# Design review of a minibinder against a Bacillaceae DUF2564 protein

The surface covered by the binder was a largely helical patch on a DUF2564 domain-containing protein from Bacillaceae, with a mix of hydrophobic, polar and charged side chains. The binder was an 88-residue helical minibinder.

Target sequence, possibly one domain of the protein: MEQSEMNQMQELVKQAREAVIHAQMNFNPEEYQKAFKALTLAKEHVNAARAHEEETPALLHASEHLMHLNETLTALQSTNSF

Starting binder sequence: SEEELREALEFLDRVIEVFGIDAKEDLERVKRTKDPRERGSALWRLVSKLFIVMNKKRVAGELSEEEREIFREFLRKFSIFYDLIYEN

Predicted structure:
Amino acid sequence: MEQSEMNQMQELVKQAREAVIHAQMNFNPEEYQKAFKALTLAKEHVNAARAHEEETPALLHASEHLMHLNETLTALQSTNSF
Amino acid sequence: SEEELREALEFLDRVIEVFGIDAKEDLERVKRTKDPRERGSALWRLVSKLFIVMNKKRVAGELSEEEREIFREFLRKFSIFYDLIYEN
Repeated sequence: MEQSEMNQMQELVKQAREAVIHAQMNFNPEEYQKAFKALTLAKEHVNAARAHEEETPALLHASEHLMHLNETLTALQSTNSF
Repeated sequence: SEEELREALEFLDRVIEVFGIDAKEDLERVKRTKDPRERGSALWRLVSKLFIVMNKKRVAGELSEEEREIFREFLRKFSIFYDLIYEN
């Protein structure tokens, strides 16, 4: 994986993490939607990288991180009826 | 860092006690797991379990004032928890 693609992917994962944390702190549909969009964008980049590149530890960590963020956001939606 | 991990676990122990959550085994598993990746996975399961239980209680309108304050602190610490879970 190119270093610049790695940096972009990691930044998108970081942005998704921050958005999910904000949604956890502010239980409202707008914050949920922002977190969902950020998570979706990060997942698209990680999935594209996995389709065309060697599985590196960094790629596996990013994928696991996004899986956990997705579980968190799903639980938040289910509990708060978004 | 190991100091941040110790402080986080002390706080999570307090969460378990105040909320009466059946998660002491999960906490002990984090403490005794030496492999950083496996310990991160164990910490994730603990944090996720605690979040789900506390958030269900919040939605039900059942948090005491003490519980509300502790849950607010827990939410503020989520960035720290994620850093500890995903450190290489």

All structures, and all judgments of whether binding rose, fell or held, were computed rather than measured. Each design was made from the best design so far and compared with it, and every edit was in the binder.

1. W44H replaced a tryptophan in binder helix 3 with histidine. What Trp44 touched was unknown, because the starting design could not be placed reliably on the target. In this binder, the edit was predicted to reduce binding, and it was dropped. The variant's placement was also uncertain, so the loss of a broad aromatic surface was only a possible explanation.

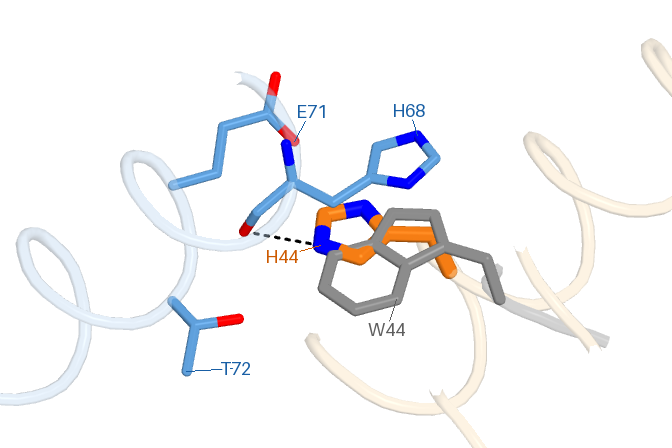
W44H is shown with the old side chain in gray, the new one in orange, and target His68, Glu71 and Thr72 in blue. In every panel, a dashed line is a polar contact in that particular model; the description keeps to bonds found in a majority of the models.

2. K56N in helix 3 and Y82D in helix 4 were made together, at positions with no established contacts. With both applied, predicted binding went down, and the starting design stayed. The pair removed a positive charge and exchanged a ring for a negative charge, but no dependable pose emerged, and neither edit could be blamed alone.

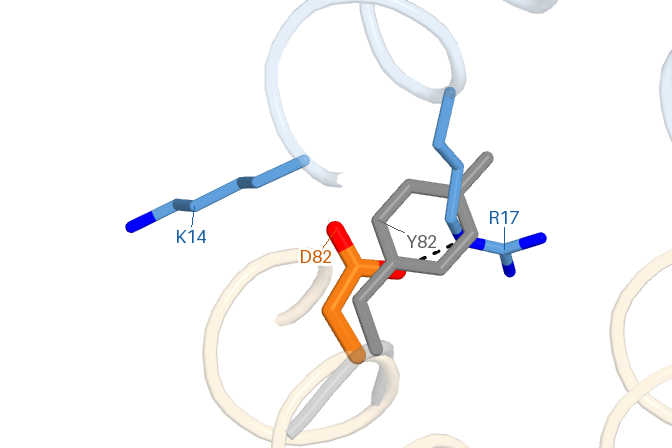
Y82D is shown with target Lys14 and Arg17, the old binder laid onto the new pose.

3. R37Y put tyrosine in place of a helix 3 arginine whose partners were unresolved. The edit was expected to leave the complex about as strong as before, and it was not kept. The pose remained unsettled, although the result suggested that a charge at this position mattered little in the starting design.

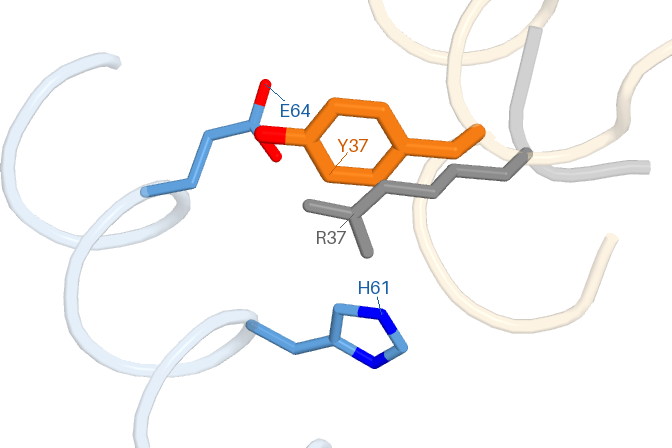
R37Y is shown with target His61 and Glu64.

4. S79I and Y86S changed two helix 4 residues, neither with known contacts, making one larger and hydrophobic and the other small and polar. The computation indicated that the pair probably impaired binding, and both were dropped. No trustworthy contacts were available to explain the decline, which could have come from either edit.

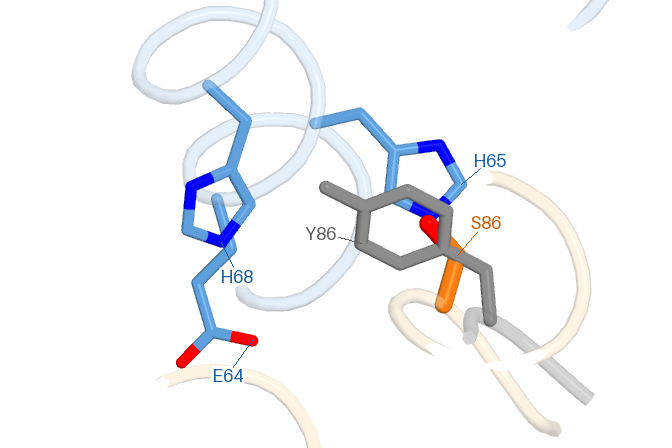
Y86S is shown with target Glu64, His65 and His68.

5. Y86T changed the same tyrosine alone, its partners still unknown. In this binder, threonine reduced predicted binding, so Tyr86 stayed. The variant could not be positioned with confidence either, but the single edit suggested that a small hydroxyl-bearing side chain was no substitute for the reach and ring of tyrosine.

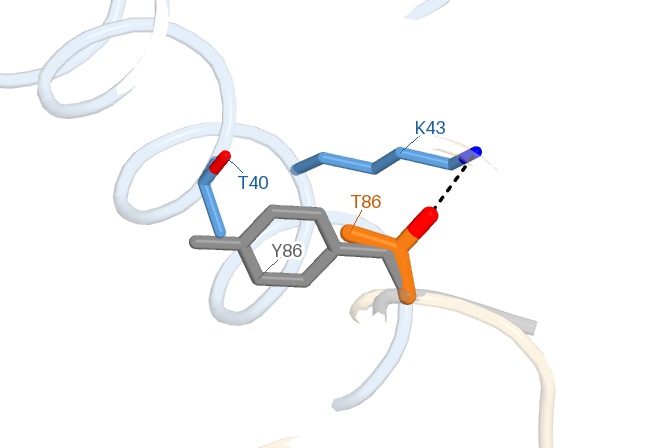
Y86T is shown with target Thr40 and Lys43, the old binder laid onto the new pose.

6. R58V exchanged a long, charged helix 3 residue, with no contacts yet assigned, for a short branched one. When it was applied, modelled binding went down, and Arg58 was retained. There was again no reliable pose to interpret. Lost length, lost charge and valine's poorer fit to a helix were all possible causes.

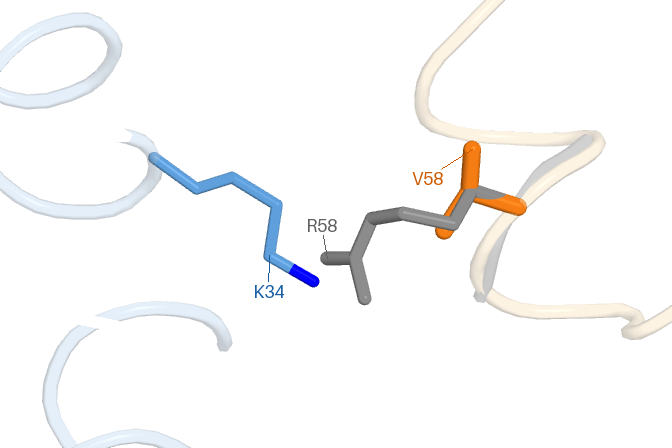
R58V is shown with target Lys34, the old binder laid onto the new pose.

7. F78L replaced a helix 4 phenylalanine, whose contacts were likewise undefined, with leucine. The edit was expected to strengthen the complex greatly, and this became the best design so far. The binder now took a well-defined pose, with its Leu78 against target Ile21 and Gln24. Leucine kept the position hydrophobic with less bulk, so it may have let helix 4 settle where the rigid ring had not fitted.

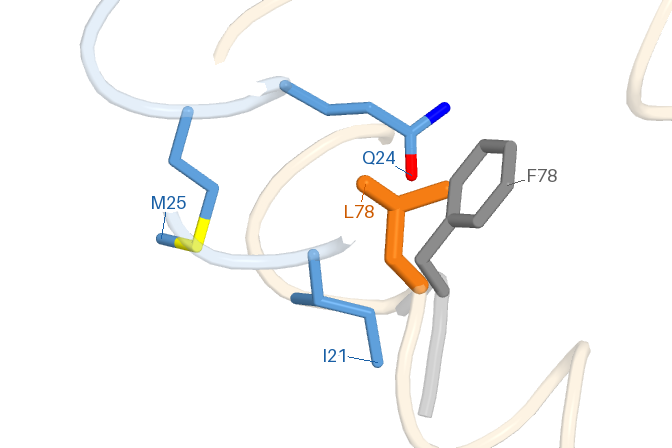
F78L is shown with target Ile21, Gln24 and Met25.

8. Y86L was made on the design carrying F78L, in which binder Tyr86 lay against target His65 and hydrogen-bonded to His68. By the prediction, it probably impaired binding severely, and it was dropped. Leu86 still touched His65 but could not form the hydrogen bond, and elsewhere binder Phe51 lost contact with target Phe27. Taken with Y86T, this suggested that the histidine pair suited a ring with a polar tip, which neither leucine nor threonine offered.

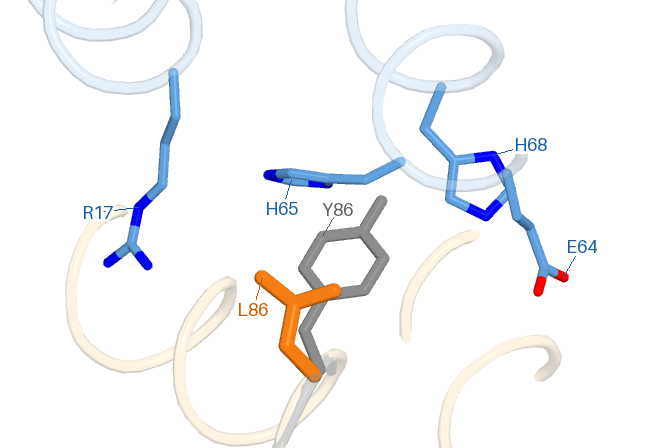
Y86L is shown with target Arg17, Glu64, His65 and His68.

9. R58N and Y82E were combined. Binder Arg58 had rested on target Phe27, while binder Tyr82 had packed against target Arg17 and Ile21 and hydrogen-bonded to Gln24. In this binder, the pair sharply reduced predicted binding, and neither edit was kept. The complex no longer had a reliable arrangement. Disturbing both contact helices at once was a plausible cause, though the share of each edit was unknown.

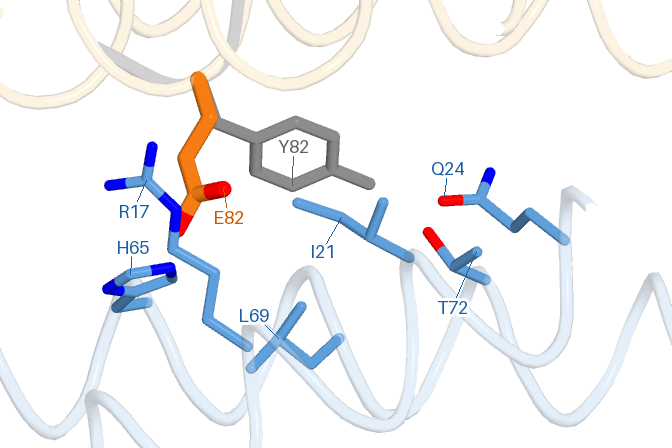
Y82E is shown with target Arg17, Ile21, Gln24, His65, Leu69 and Thr72, the variant laid onto the earlier design's pose.

10. S41R lengthened a helix 3 residue that had only grazed target Glu64. With the edit applied, predicted binding went up, and the design carrying F78L and S41R became the best design so far. Binder Arg41 packed against Glu64 and formed a salt bridge with it. The gain likely came from bringing a positive charge to a carboxylate that serine was too short to engage.

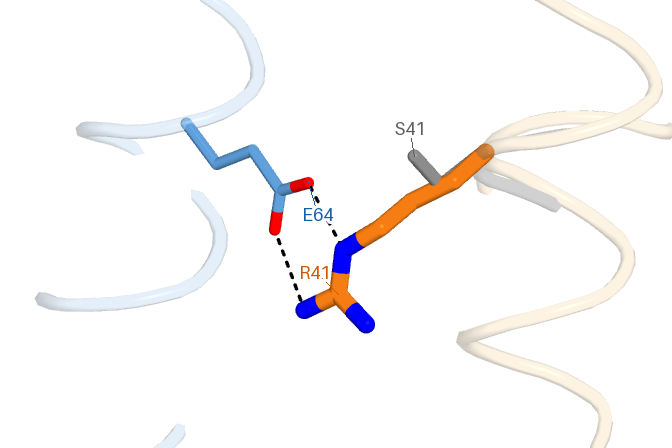
S41R is shown with target Glu64.

11. R58M replaced the arginine lying against target Phe27 with a long but uncharged side chain. It was expected to weaken the complex greatly, and it was not carried forward. The binder lost its defined placement, leaving no new contacts to read. A flexible hydrophobic chain was apparently insufficient, which pointed to a role for arginine's guanidinium group, perhaps in a cation–π interaction with the target ring.

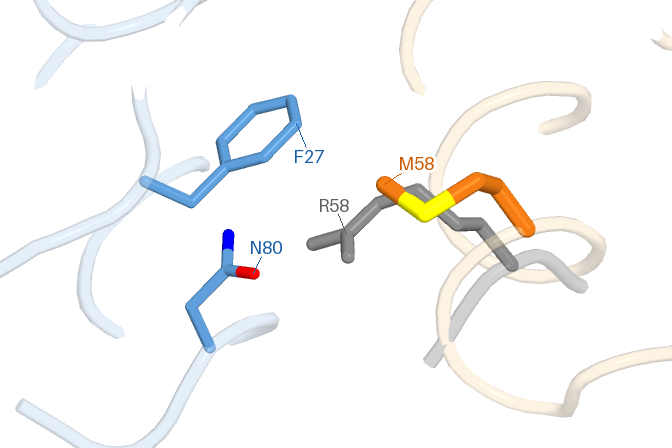
R58M is shown with target Phe27 and Asn80.

12. R58E reversed the charge of that same neighbor of target Phe27. The modelling indicated that it probably impaired binding heavily, so Arg58 stayed. Glu58 found no lasting partner on the target. Binder Phe51 and Asn55 also came away from Phe27, and binder Arg37 from target His61. Together with the valine and methionine variants, this suggested that a long cationic side chain here helped seat the wider interface.

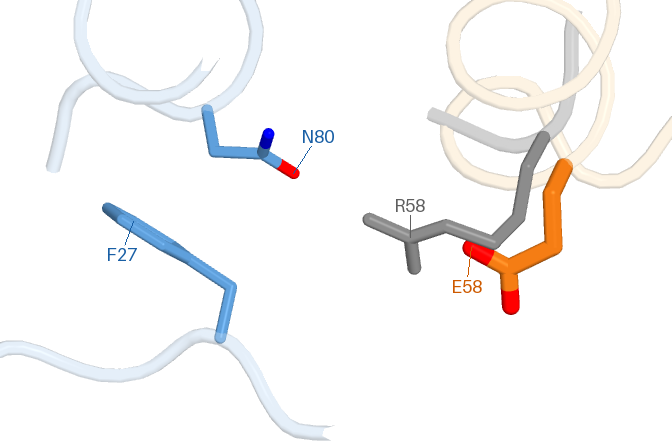
R58E is shown with target Phe27 and Asn80.

13. N55Q added a methylene to a helix 3 asparagine that had touched target Phe27 and hydrogen-bonded to Asn80. In this binder, the edit was computed to reduce binding by a large margin, and it was dropped. Gln55 kept both interactions and also reached target Leu76 and Thr79. However, binder Phe51 and Phe71 lost their packing with Phe27, as did binder Arg41 with target Glu64. The longer side chain may have gained its local contacts by pushing the rest of the interface out of position.

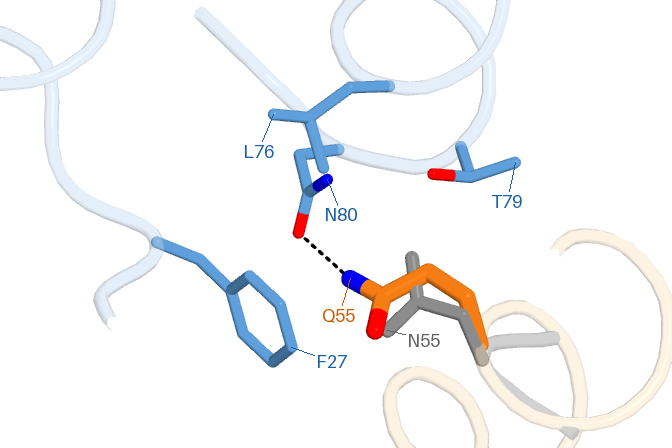
N55Q is shown with target Phe27, Leu76, Thr79 and Asn80.

14. R37L substituted leucine for the helix 3 arginine that had leaned on target His61. When it was applied, predicted binding stayed roughly flat, and the best design so far kept Arg37. Leu37 made only glancing contact with His61. Since tyrosine had also been tolerated here in the starting design, this contact appeared to contribute little.

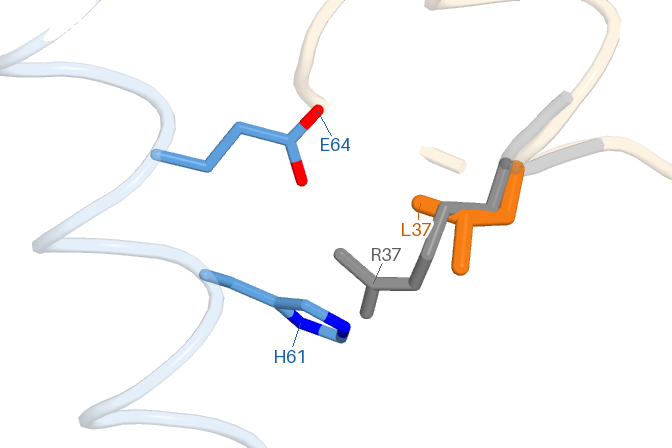
R37L is shown with target His61 and Glu64.

15. W44N put a small amide in place of the tryptophan, which in the best design so far packed against target His68 and Glu71. The edit was expected to leave the complex much weaker, and it was dropped. No dependable pose remained. As with the earlier histidine variant, the likely reading was that a smaller polar side chain could not cover this part of the target helix.

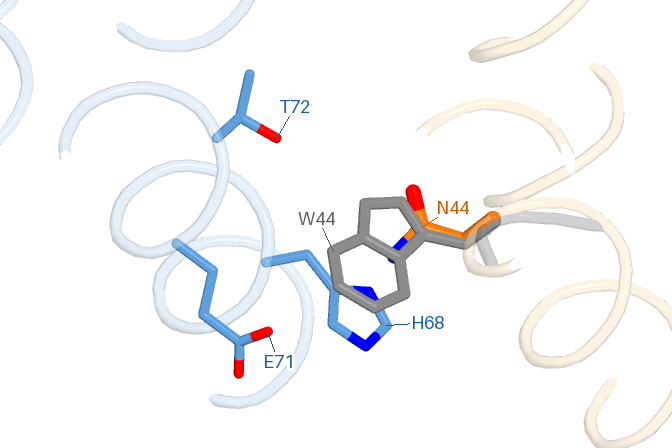
W44N is shown with target His68, Glu71 and Thr72, the variant laid onto the earlier design's pose.

16. F71E introduced an acid in helix 4, where phenylalanine had contacted target Phe27. It probably impaired binding, according to the prediction, and Phe71 was retained. Glu71 held no consistent contact with the target, and binder Asn55 and Leu75 also separated from Phe27. A carboxylate is costly to bury beside a nonpolar ring, and it may have loosened the cluster around this one.

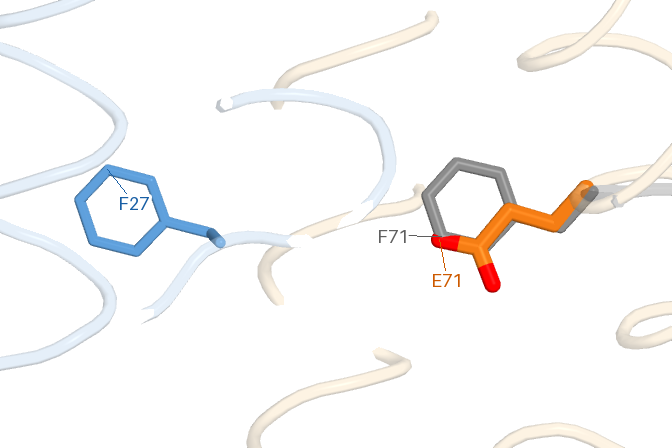
F71E is shown with target Phe27.

17. W44Y and Y82D were made together. Binder Trp44 had covered target His68 and Glu71, while binder Tyr82 had lain against target Arg17, Ile21 and Leu69 and hydrogen-bonded to Gln24. In this binder, the pair boosted predicted binding, and both edits joined the best design so far. Tyr44 still packed against His68 and added hydrogen bonds to that residue's backbone and to Glu71. Asp82 gave up Ile21, Gln24 and Leu69 but stayed against Arg17, forming a salt bridge with it and a hydrogen bond to target His65. Better polar pairing plausibly outweighed the lost packing, but neither edit was tested alone. Y82D had also been part of the poorer design 2, so its value may have depended on the surrounding sequence.

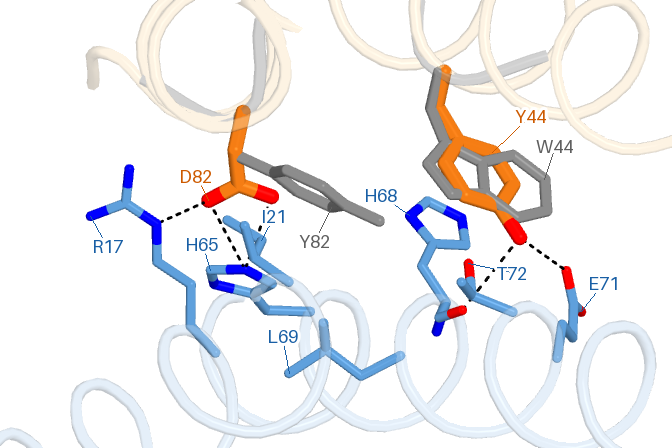
W44Y and Y82D are shown with target Arg17, Ile21, His65, His68, Leu69, Glu71 and Thr72.

18. D82E lengthened the aspartate that had paired with target Arg17 and His65, keeping its charge. With this edit applied, modelled binding fell steeply, and Asp82 stayed. The variant could not be placed reliably, as had happened with glutamate here in design 9. Since the larger tyrosine had been accommodated, size alone was an unlikely cause. More probably, the extra methylene moved the carboxylate out of register with its partners.

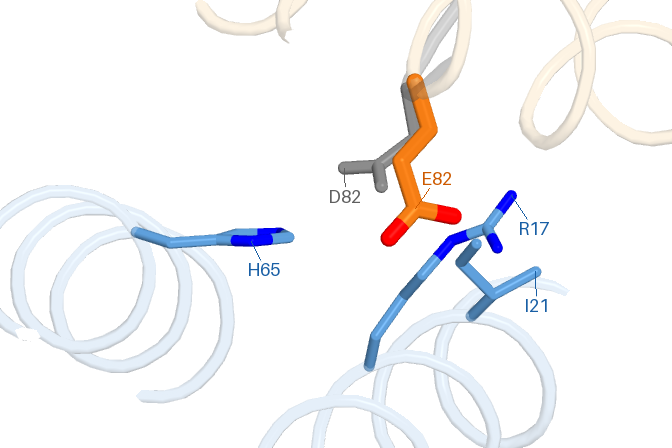
D82E is shown with target Arg17, Ile21 and His65, the variant laid onto the earlier design's pose.

The best design overall was design 17, which carried S41R, W44Y, F78L and Y82D. Its predicted binding was far better than that of the starting design, and its interface was modelled with confidence.

Final binder sequence: SEEELREALEFLDRVIEVFGIDAKEDLERVKRTKDPRERGRALYRLVSKLFIVMNKKRVAGELSEEEREIFREFLRKLSIFDDLIYEN

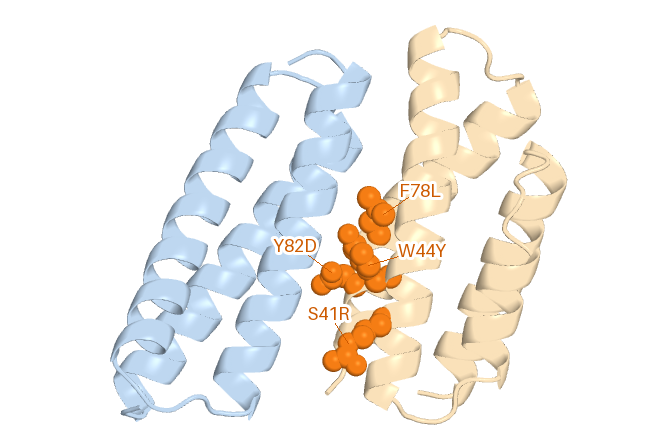
The whole final complex is shown with the target in pale blue, the binder in pale orange, and the side chains that differ from the start as orange spheres.

For this target, the predictions favored a closely fitted, largely hydrophobic patch on binder helices 3 and 4. Leucine was preferred to phenylalanine at binder position 78, opposite target Ile21 and Gln24. Target Phe27 was surrounded by binder Phe51, Asn55, Arg58, Phe71 and Leu75. In that group, the comparisons supported a short amide at 55, arginine at 58 and a nonpolar ring at 71, while positions 51 and 75 were never varied.

The predictions also favored polar partners of the proper reach. Binder Arg41 met target Glu64, and binder Asp82 met target Arg17 and His65, with binder Asp83 also forming a salt bridge to Arg17. Binder Tyr44 and Tyr86 each combined ring packing with hydrogen bonding at target His68. The support for Tyr44 and Asp82 applied only to the two together. Binder position 37 was the most tolerant of those tested, although its arginine contacted target His61 and Glu64 in the final model.

The predictions disfavored small side chains at binder position 44, loss of the tyrosine at 86, every replacement tried for Arg58, and an acid at 71. They also went strongly against glutamine at 55 and glutamate at 82, where keeping the functional group did not make up for a side chain one carbon longer.